Mutating an antibody Fv against ribosomal protein L25

The target is 50S ribosomal protein L25 from Enterobacterales: MNKIKIFKRKITGKKSNKLLRINDKIPAIIYGNKKKEIPIFINSKDLLNINNDLLNNKYKIIQLINEKNELIRVKISDIQYHPFKLTKIYHIDFLRL

The starting Fv, our first lead, is: VH: QVQLQESGPGLVKPSETLSLTCTVSGFTEEYYHDHWVRQAPGKGLEWLGVITEFGEPGYNTPFTSRLTISVDTSKNQFSLKLSSVTAADTAVYYCARALYNALAHWGQGTLVTVSS VL: EIVLTQSPDFQSVTPKEKVTITCRASQSVGRFFHWYQQKPDQSPKLLIKHATTLQSGIPSRFSGSGSGTDFTLTINSLEAEDAATYYCQQTASGIWTFGQGTKLEIK

A model of the two together, with the target as the first chain:
């Protein structure tokens, strides 16, 4: 079972997204199950262990672990990739289970 | 409701620059890339290029020397300039917005005719 | 450049029949592959993203299958409004490409 450390974002938008990407962080969002969306970021290095599986394991259950060590069970709903830097992940949608 | 609208001259003289603007309204998502696609009369779809929301452009190979795509985030606009046009550039030009690398939103298209 | 070849180029079909359109990529595109519908004098419309995912608002009679190099768009129980040109597209490379199109007409 894959566990990924997440960090809640207080500031969103294009400028914030650019700063995250410069610092090798990926913006993402958690939604679904009739709860409020949570904008987050993930360190790019923490995705290395699932990178090859992302394309083939879209429905794989993932445990997100927040800064309070709480677990959120999700699956990947969608991934936005850079349009011409083929392996670079731009954004991840997580759907709560 | 998301809307994309192309604007610009419908007639351009040979050797001049074709210039189009796409205005986007009703969009609330933060993660997208903007594209230009064209379709010559009676022909299929041809991808021209893309610009990221941060201003990084990518161009289809035949257009790398003639095509410029740019973005003006303050106006929710992105633009196309195609220099040194010929009759072969006569086409309907579409702007489109990709979500998750699929072209989810399209403008209605604008015909540009290259003629004397 | 990744070339996408659709089959057939043209098909005349009877309402309520099952229709299949195929698209073959010159090299593997994984699931970075999409289908669009274009009715006469209209903009293209996204039908299916990532090979199999039906876009919101698209009727359930449309489905997509395949991965890698061989992809199929299926219309179960064709309706008259489905007369259009259909395009496949790959987004797995830095140069995005479309197939040449498949035109469906109603008999």
């Amino acid at each position: 079972m894959n566990k990924i450390k997440i960090f809640k974002r207080k500031i969103t938008g294009k400028k914030s997204n650019k700063l995250l990407r410069i610092n090798d962080k990926i913006p993402a969002i958690i939604y679904g199950n009739k709860k409020k969306e949570i904008p987050i970021f993930i360190n790019s290095k923490d995705l290395l262990n699932i990178n090859n599986d992302l394309l083939n394991n879209k429905y794989k259950i993932i445990q997100l672990i927040n800064e309070k060590n709480e677990l959120i069970r999700v699956k990947i709903s969608d991934i936005q990739y850079h349009p011409f830097k083929l392996t670079k992940i731009y954004h991840i949608d997580f759907l709560r289970l | 409701q998301v809307q994309l609208q192309e604007s610009g001259p419908g007639l351009v003289k040979p050797s001049e620059t074709l210039s189009l603007t796409c205005t986007v309204s009703g969009f609330t998502e933060e993660y997208y890339h903007d594209h230009w696609v064209r379709q010559a009369p009676g022909k299929g779809l041809e991808w021209l290029g893309v610009i990221t929301e941060f201003g990084e452009p990518g161009y289809n190979t035949p257009f790398t020397s003639r095509l410029t795509i740019s973005v003006d985030t303050s106006k929710n606009q992105f633009s196309l300039k195609l220099s040194s046009v010929t009759a072969a550039d006569t086409a309907v030009y579409y702007c489109a917005r990709a979500l998750y690398n699929a072209l989810a939103h399209w403008g209605q298209g604008t015909l540009v005719t290259v003629s004397s | 450049e990744i070339v996408l070849t659709q089959s057939p180029d043209f098909q005349s079909v009877t309402p309520k029949e099952k229709v299949t359109i195929t698209c073959r990529a010159s090299q593997s595109v994984g699931r970075f592959f999409h289908w669009y519908q274009q009715k006469p004098d209209q903009s293209p419309k996204l039908l299916i993203k990532h090979a199999t995912t039906l876009q919101s608002g698209i009727p359930s009679r449309f489905s997509g299958s395949g991965s890698g190099t061989d992809f199929t768009l299926t219309i179960n129980s064709l309706e008259a409004e489905d007369a259009a040109t259909y395009y496949c597209q790959q987004t797995a490379s830095g140069i995005w490409t479309f197939g040449q199109g498949t035109k469906l007409e109603i008999k």

The site spans a basic helix (Lys14, Lys18, Arg21), a strand surface (Asp78 to Tyr81, Tyr90, His91, Asp93) and a loop (His82 to Leu86). Antibody residues are marked heavy or light and numbered sequentially along each chain; unmarked residues belong to the target. All structures and binding effects here come from computation rather than experiment.

1. What does heavy His33Phe + Tyr100His do? Predicted affinity falls. Heavy Phe33 keeps histidine's packing but cannot hydrogen-bond to Gln80, while heavy His100 leaves Asp93 and bonds to Asp78 and the Gln80 backbone. Either mutation could be responsible.

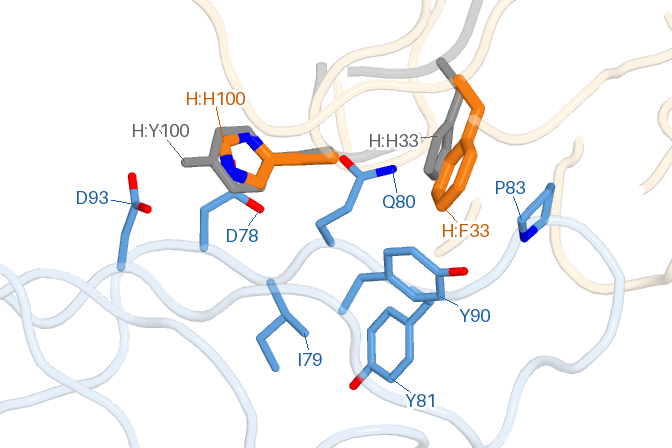
Heavy His33Phe + Tyr100His, with old side chains gray, new ones orange and target residues, including Asp78, Gln80 and Asp93, blue. In every panel, a dashed line is a polar contact in that particular model; the discussion ignores those that don't recur across predictions.

2. How does heavy Tyr31Val + Asn101Leu fare? It underperforms in silico. Heavy Tyr31 hydrogen-bonds to Arg9 and Asn17, and heavy Asn101 to the Tyr81 backbone. Their nonpolar replacements offer only packing, which apparently does not make up for those bonds.

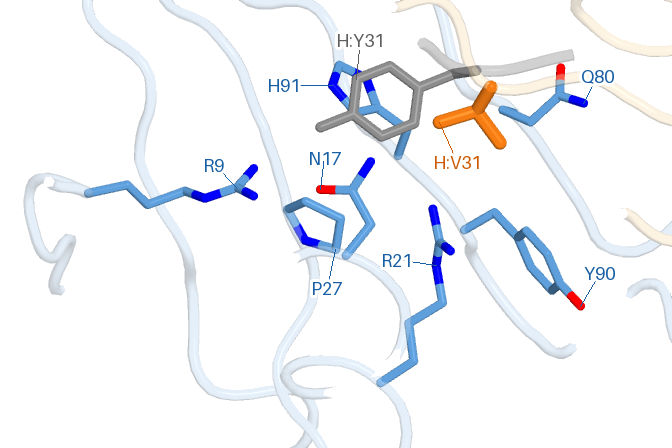
Heavy Tyr31Val with target Arg9, Asn17 and His91.

3. What follows from heavy Tyr100Thr + light Trp96Met? The pair is predicted to impair binding. It removes rings that lie against the strand surface and Pro83, respectively. The variant cannot be placed reliably, so its own contacts are unknown.

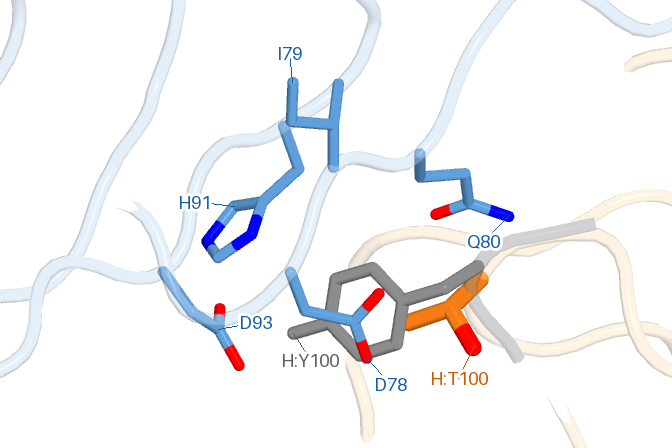
Heavy Tyr100Thr with target Asp78, Gln80 and Asp93.

4. What about heavy Tyr31Arg + Phe54Met? Predicted affinity is about level, and the current lead stays. Heavy Arg31 exchanges hydrogen bonds to Arg9 and Asn17 for a salt bridge with Asp93, while heavy Met54 retains only the Lys18 contact. The new charge pair may offset the losses.

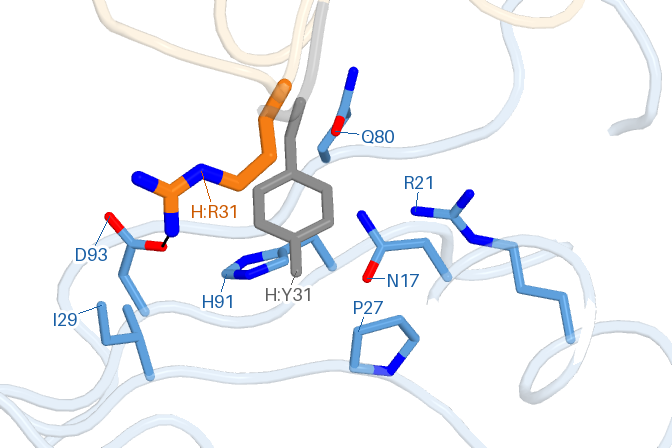
Heavy Tyr31Arg with target Asn17, His91 and Asp93.

5. How does heavy Tyr100His + light Ala92Tyr compare? It is expected to be a weaker binder. It shrinks a well-packed ring and adds bulk where light Ala92 only grazes Leu86. Its modelled position is too uncertain to show which matters.

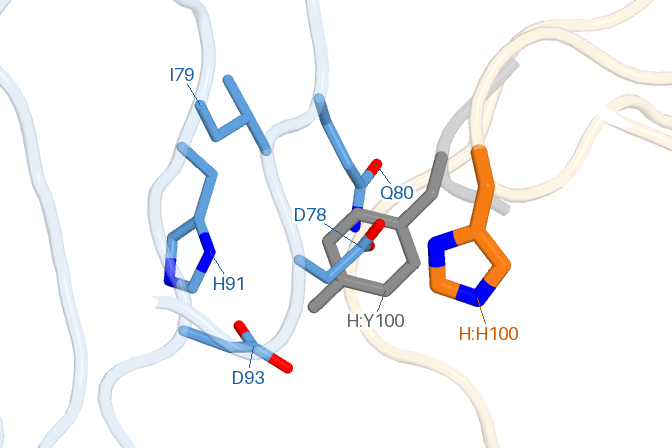
Heavy Tyr100His with target Asp78, Ile79 and Asp93.

6. What happens with heavy Phe54Trp + light Lys49Asn + light Gly94Ile? Predicted affinity falls sharply. No dependable complex emerges, but losing the salt bridge from light Lys49 to Asp78 is a plausible cost, as is crowding near the helix or Pro83 and Phe84.

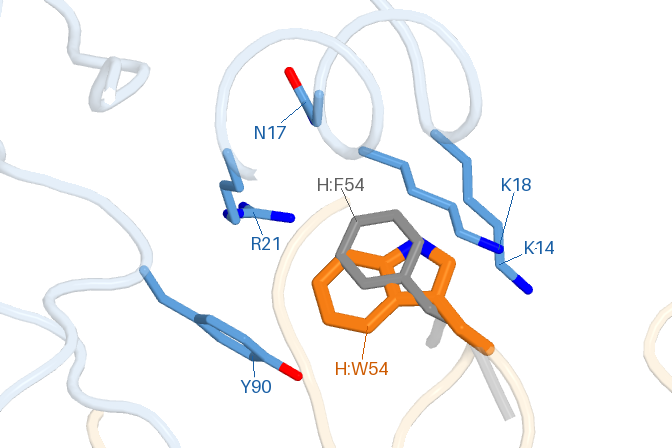
Heavy Phe54Trp with target Lys18, Arg21 and Tyr90.

7. And heavy Asn101Arg + light Phe32Met + light His50Tyr? The predicted effect is strongly negative. In the current lead, heavy Asn101 and light Phe32 both rest on Tyr81, while light His50 skims Asp78. Disturbing the fit around Tyr81 may hurt, though the variant's placement is unreliable.

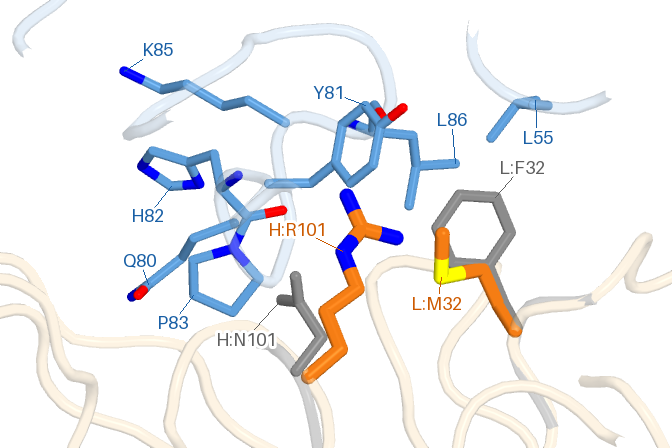
Heavy Asn101Arg + light Phe32Met, overlaid on the earlier lead's pose, with target Leu55 and Tyr81.

8. What does heavy Phe54Asp + Tyr100His do? Predicted affinity hardly moves, so the current lead stands. Heavy Asp54 trades some aromatic packing for a salt bridge to Arg21 and a hydrogen bond to Tyr90. Heavy His100 bonds to Asp78 and Asp93. Since both earlier variants carrying this histidine underperform, the aspartate may be compensating.

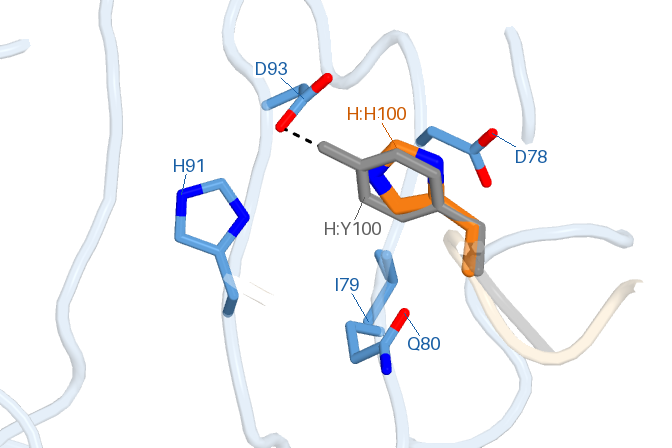
Heavy Tyr100His with target Asp78, Gln80 and Asp93.

9. How does heavy Glu53Asp + light Arg31Lys fare? It outperforms in silico and becomes the current lead. The shorter heavy Asp53 gives up packing against Lys14 and Tyr90, and light Lys31 just reaches Asn56. Elsewhere, light His50 gains Leu55 while heavy Phe54 loses Lys14 and Tyr90. These contacts do not clearly explain the gain.

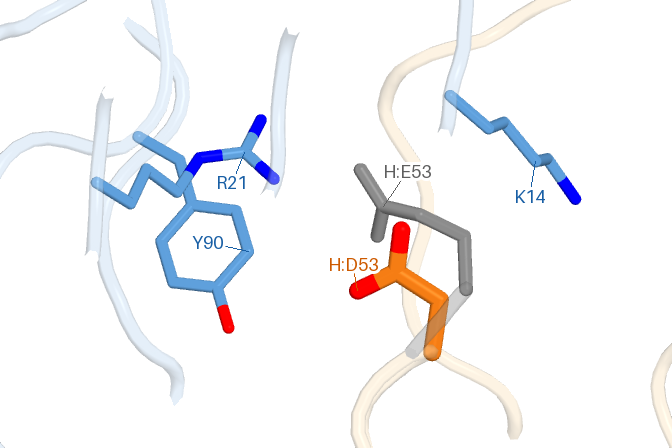
Heavy Glu53Asp with target Lys14, Arg21 and Tyr90.

10. What comes of heavy Thr52Tyr + heavy Glu56Thr + light Gly94Met? This variant is expected to be a much weaker binder. It removes the carboxylate that engages His82 and Lys85 and enlarges two residues beside Pro83. Lost charge pairing and crowding are possible causes, but the modelled arrangement is uncertain.

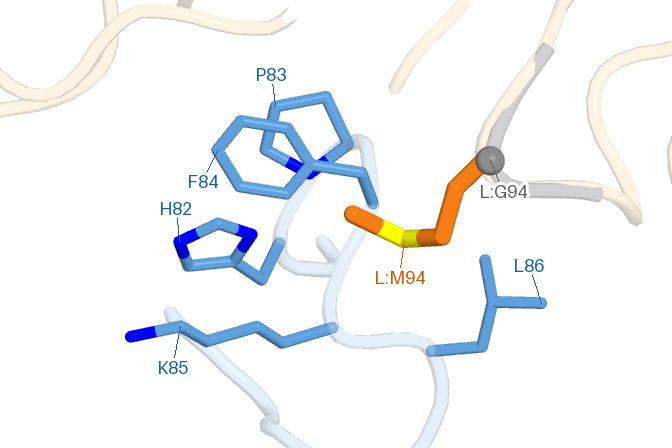
Light Gly94Met, overlaid on the earlier lead's pose, with target Pro83, Phe84 and Leu86.

11. What about heavy Phe54Asp + heavy Tyr100Phe + light Trp96His? Predicted affinity rises, making this the current lead. Heavy Phe100 lacks the hydroxyl that bonds to Asp93 but extends its packing to His91. Heavy Asp54 swaps packing against Arg21 for a hydrogen bond to Tyr90, and light His96 preserves tryptophan's bond to the Pro83 backbone. No single mutation can take the credit.

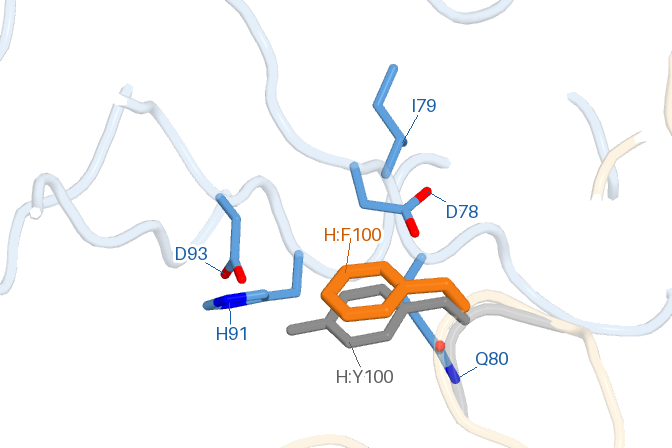
Heavy Tyr100Phe with target Ile79, His91 and Asp93.

12. How does heavy Asp54Glu + heavy Phe100Gly + light Thr53Ile compare? It underperforms badly in silico. Heavy Glu54 trades Tyr90 for a salt bridge to Arg21 and light Ile53 meets Lys58, but heavy Gly100 scarcely reaches the strands. Losing the ring probably outweighs both new contacts.

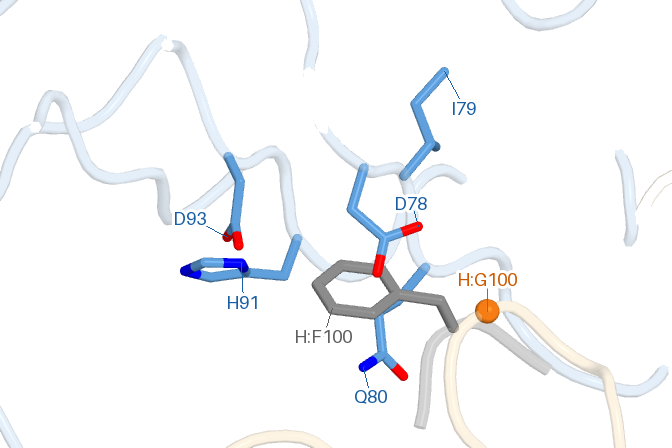
Heavy Phe100Gly with target Asp78, Ile79 and Gln80.

13. What happens with heavy Tyr32Arg + Asp53Phe + Leu99Ile? Predicted affinity falls steeply. Heavy Arg32 loses tyrosine's hold on Lys14, and heavy Phe53 replaces a hydrogen bond to Tyr90 with packing. Heavy residue 99 stays marginal. Adding positive charge while removing negative charge may suit the basic helix poorly.

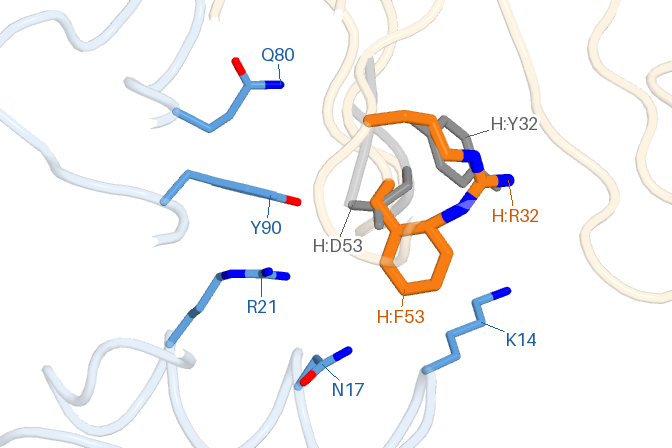
Heavy Tyr32Arg + Asp53Phe with target Lys14, Gln80 and Tyr90.

14. And heavy Asp53Val + Phe100Lys? The pair is predicted to impair binding severely. Heavy Lys100 forms a salt bridge with Asp78 but abandons the ring's other contacts, and heavy Val53 cannot hydrogen-bond to Tyr90. A charge pair seems a poor substitute for broad packing here.

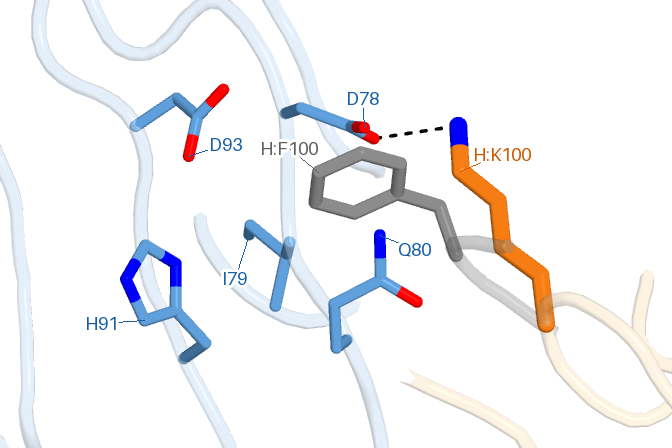
Heavy Phe100Lys with target Asp78, Gln80 and His91.

15. What follows from heavy Asp53Trp + light His50Tyr + light Thr91Val? The predicted effect is large and negative. Heavy Trp53 gains helix contacts but loses the Tyr90 hydrogen bond, and heavy Phe100 slips off Ile79 and His91. Contacts at the light mutations change little, suggesting that the bulky tryptophan may shift the fit.

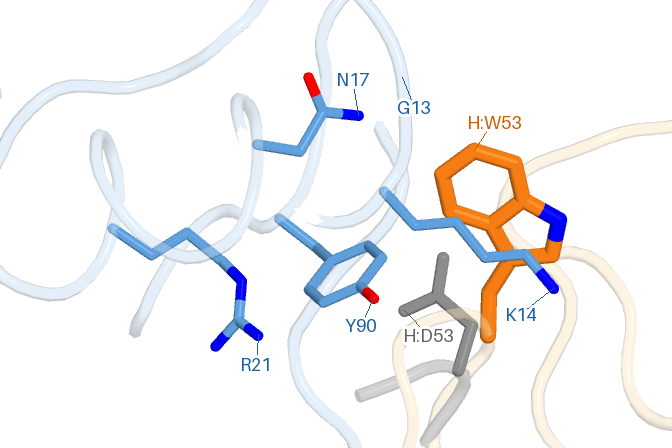
Heavy Asp53Trp with target Lys14, Asn17 and Tyr90.

16. What does heavy Glu30Asp + Asp53Glu + Leu99Arg do? Predicted binding is essentially unchanged, and the current lead remains. Heavy Asp30 loses the bond to the Gly13 backbone, perhaps balanced by a salt bridge from heavy Glu53 to Arg21. Heavy Arg99, like leucine, only brushes Gln80.

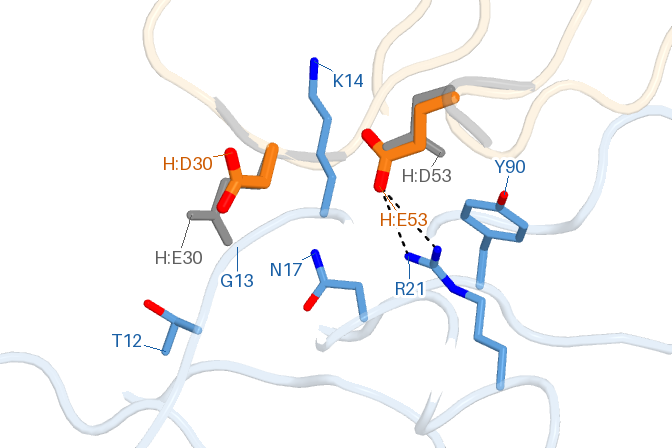
Heavy Glu30Asp + Asp53Glu with target Gly13, Arg21 and Tyr90.

17. How does heavy His33Phe + light Gly30Ser + light Thr91Leu fare? It is expected to be a stronger binder and becomes the current lead. Heavy Phe33 keeps histidine's packing partners, while light Ser30 and light Leu91 merely graze Asn56 and Leu86. The contacts leave the gain unexplained, although, unlike in variant 1, heavy His33 has no Gln80 hydrogen bond to lose.

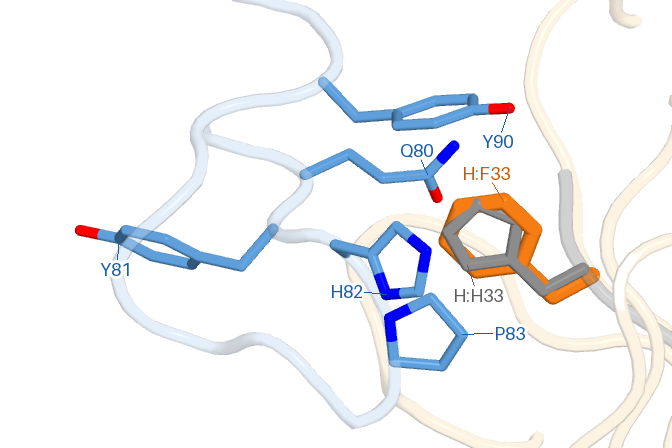
Heavy His33Phe with target Gln80, His82, Pro83 and Tyr90.

18. What about heavy Thr52Leu + heavy Glu56Arg + light Phe32Leu? Predicted affinity falls far below the current lead's. Heavy Leu52 adds loop packing, but heavy Arg56 puts a positive charge beside Lys85 in place of a salt bridge, and light Leu32 loses Tyr81. Repulsion and lost aromatic packing may both contribute.

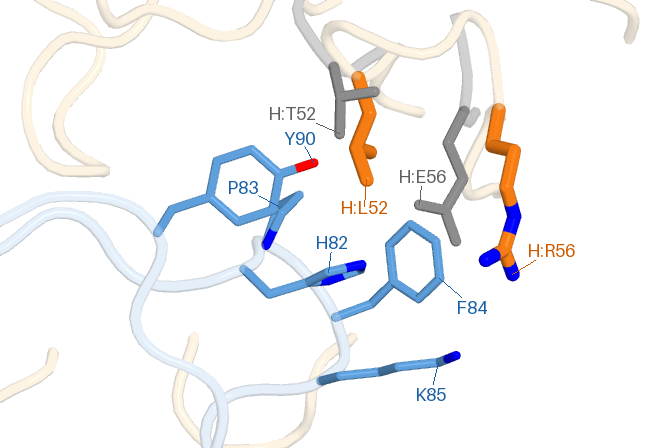
Heavy Thr52Leu + Glu56Arg with target His82, Phe84 and Lys85.

Variant 17 is the best overall, with a confidently modelled interface and much stronger predicted binding than the start. It carries heavy His33Phe + Glu53Asp + Phe54Asp + Tyr100Phe and light Gly30Ser + Arg31Lys + Thr91Leu + Trp96His.

Its sequence is: VH: QVQLQESGPGLVKPSETLSLTCTVSGFTEEYYFDHWVRQAPGKGLEWLGVITDDGEPGYNTPFTSRLTISVDTSKNQFSLKLSSVTAADTAVYYCARALFNALAHWGQGTLVTVSS VL: EIVLTQSPDFQSVTPKEKVTITCRASQSVSKFFHWYQQKPDQSPKLLIKHATTLQSGIPSRFSGSGSGTDFTLTINSLEAEDAATYYCQQLASGIHTFGQGTKLEIK

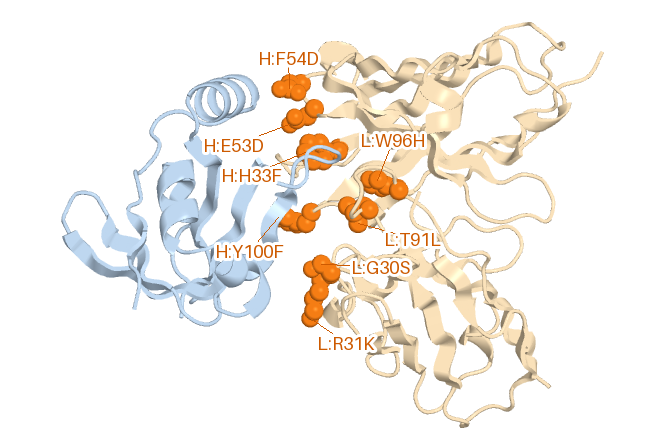
The final complex, with the target pale blue, the binder pale orange and side chains that differ from the start as orange spheres.

What does this target want? Because mutations always come in groups, individual preferences are inferences. Over the strands, the predictions favor a six-membered aromatic ring at heavy 100, with light Lys49 pairing with Asp78, and heavy Asn101 and light Phe32 holding Tyr81. At the loop, they favor a ring at heavy 33, compact packing from heavy Val50 and heavy Thr52, and an acid at heavy 56 facing Lys85.

Toward the basic helix, they favor an acid at heavy 53 and accept one at heavy 54, although neither keeps a steady contact in the final model. Heavy Glu30, heavy Tyr31 and heavy Tyr32 supply the hydrogen bonds on that side.

The predictions argue against removing the ring at heavy 100 or light 32, placing hydrophobic residues at heavy 53, neutralizing or reversing the charge at heavy 56, and enlarging light Gly94. New contacts elsewhere do not rescue the variants that make these changes.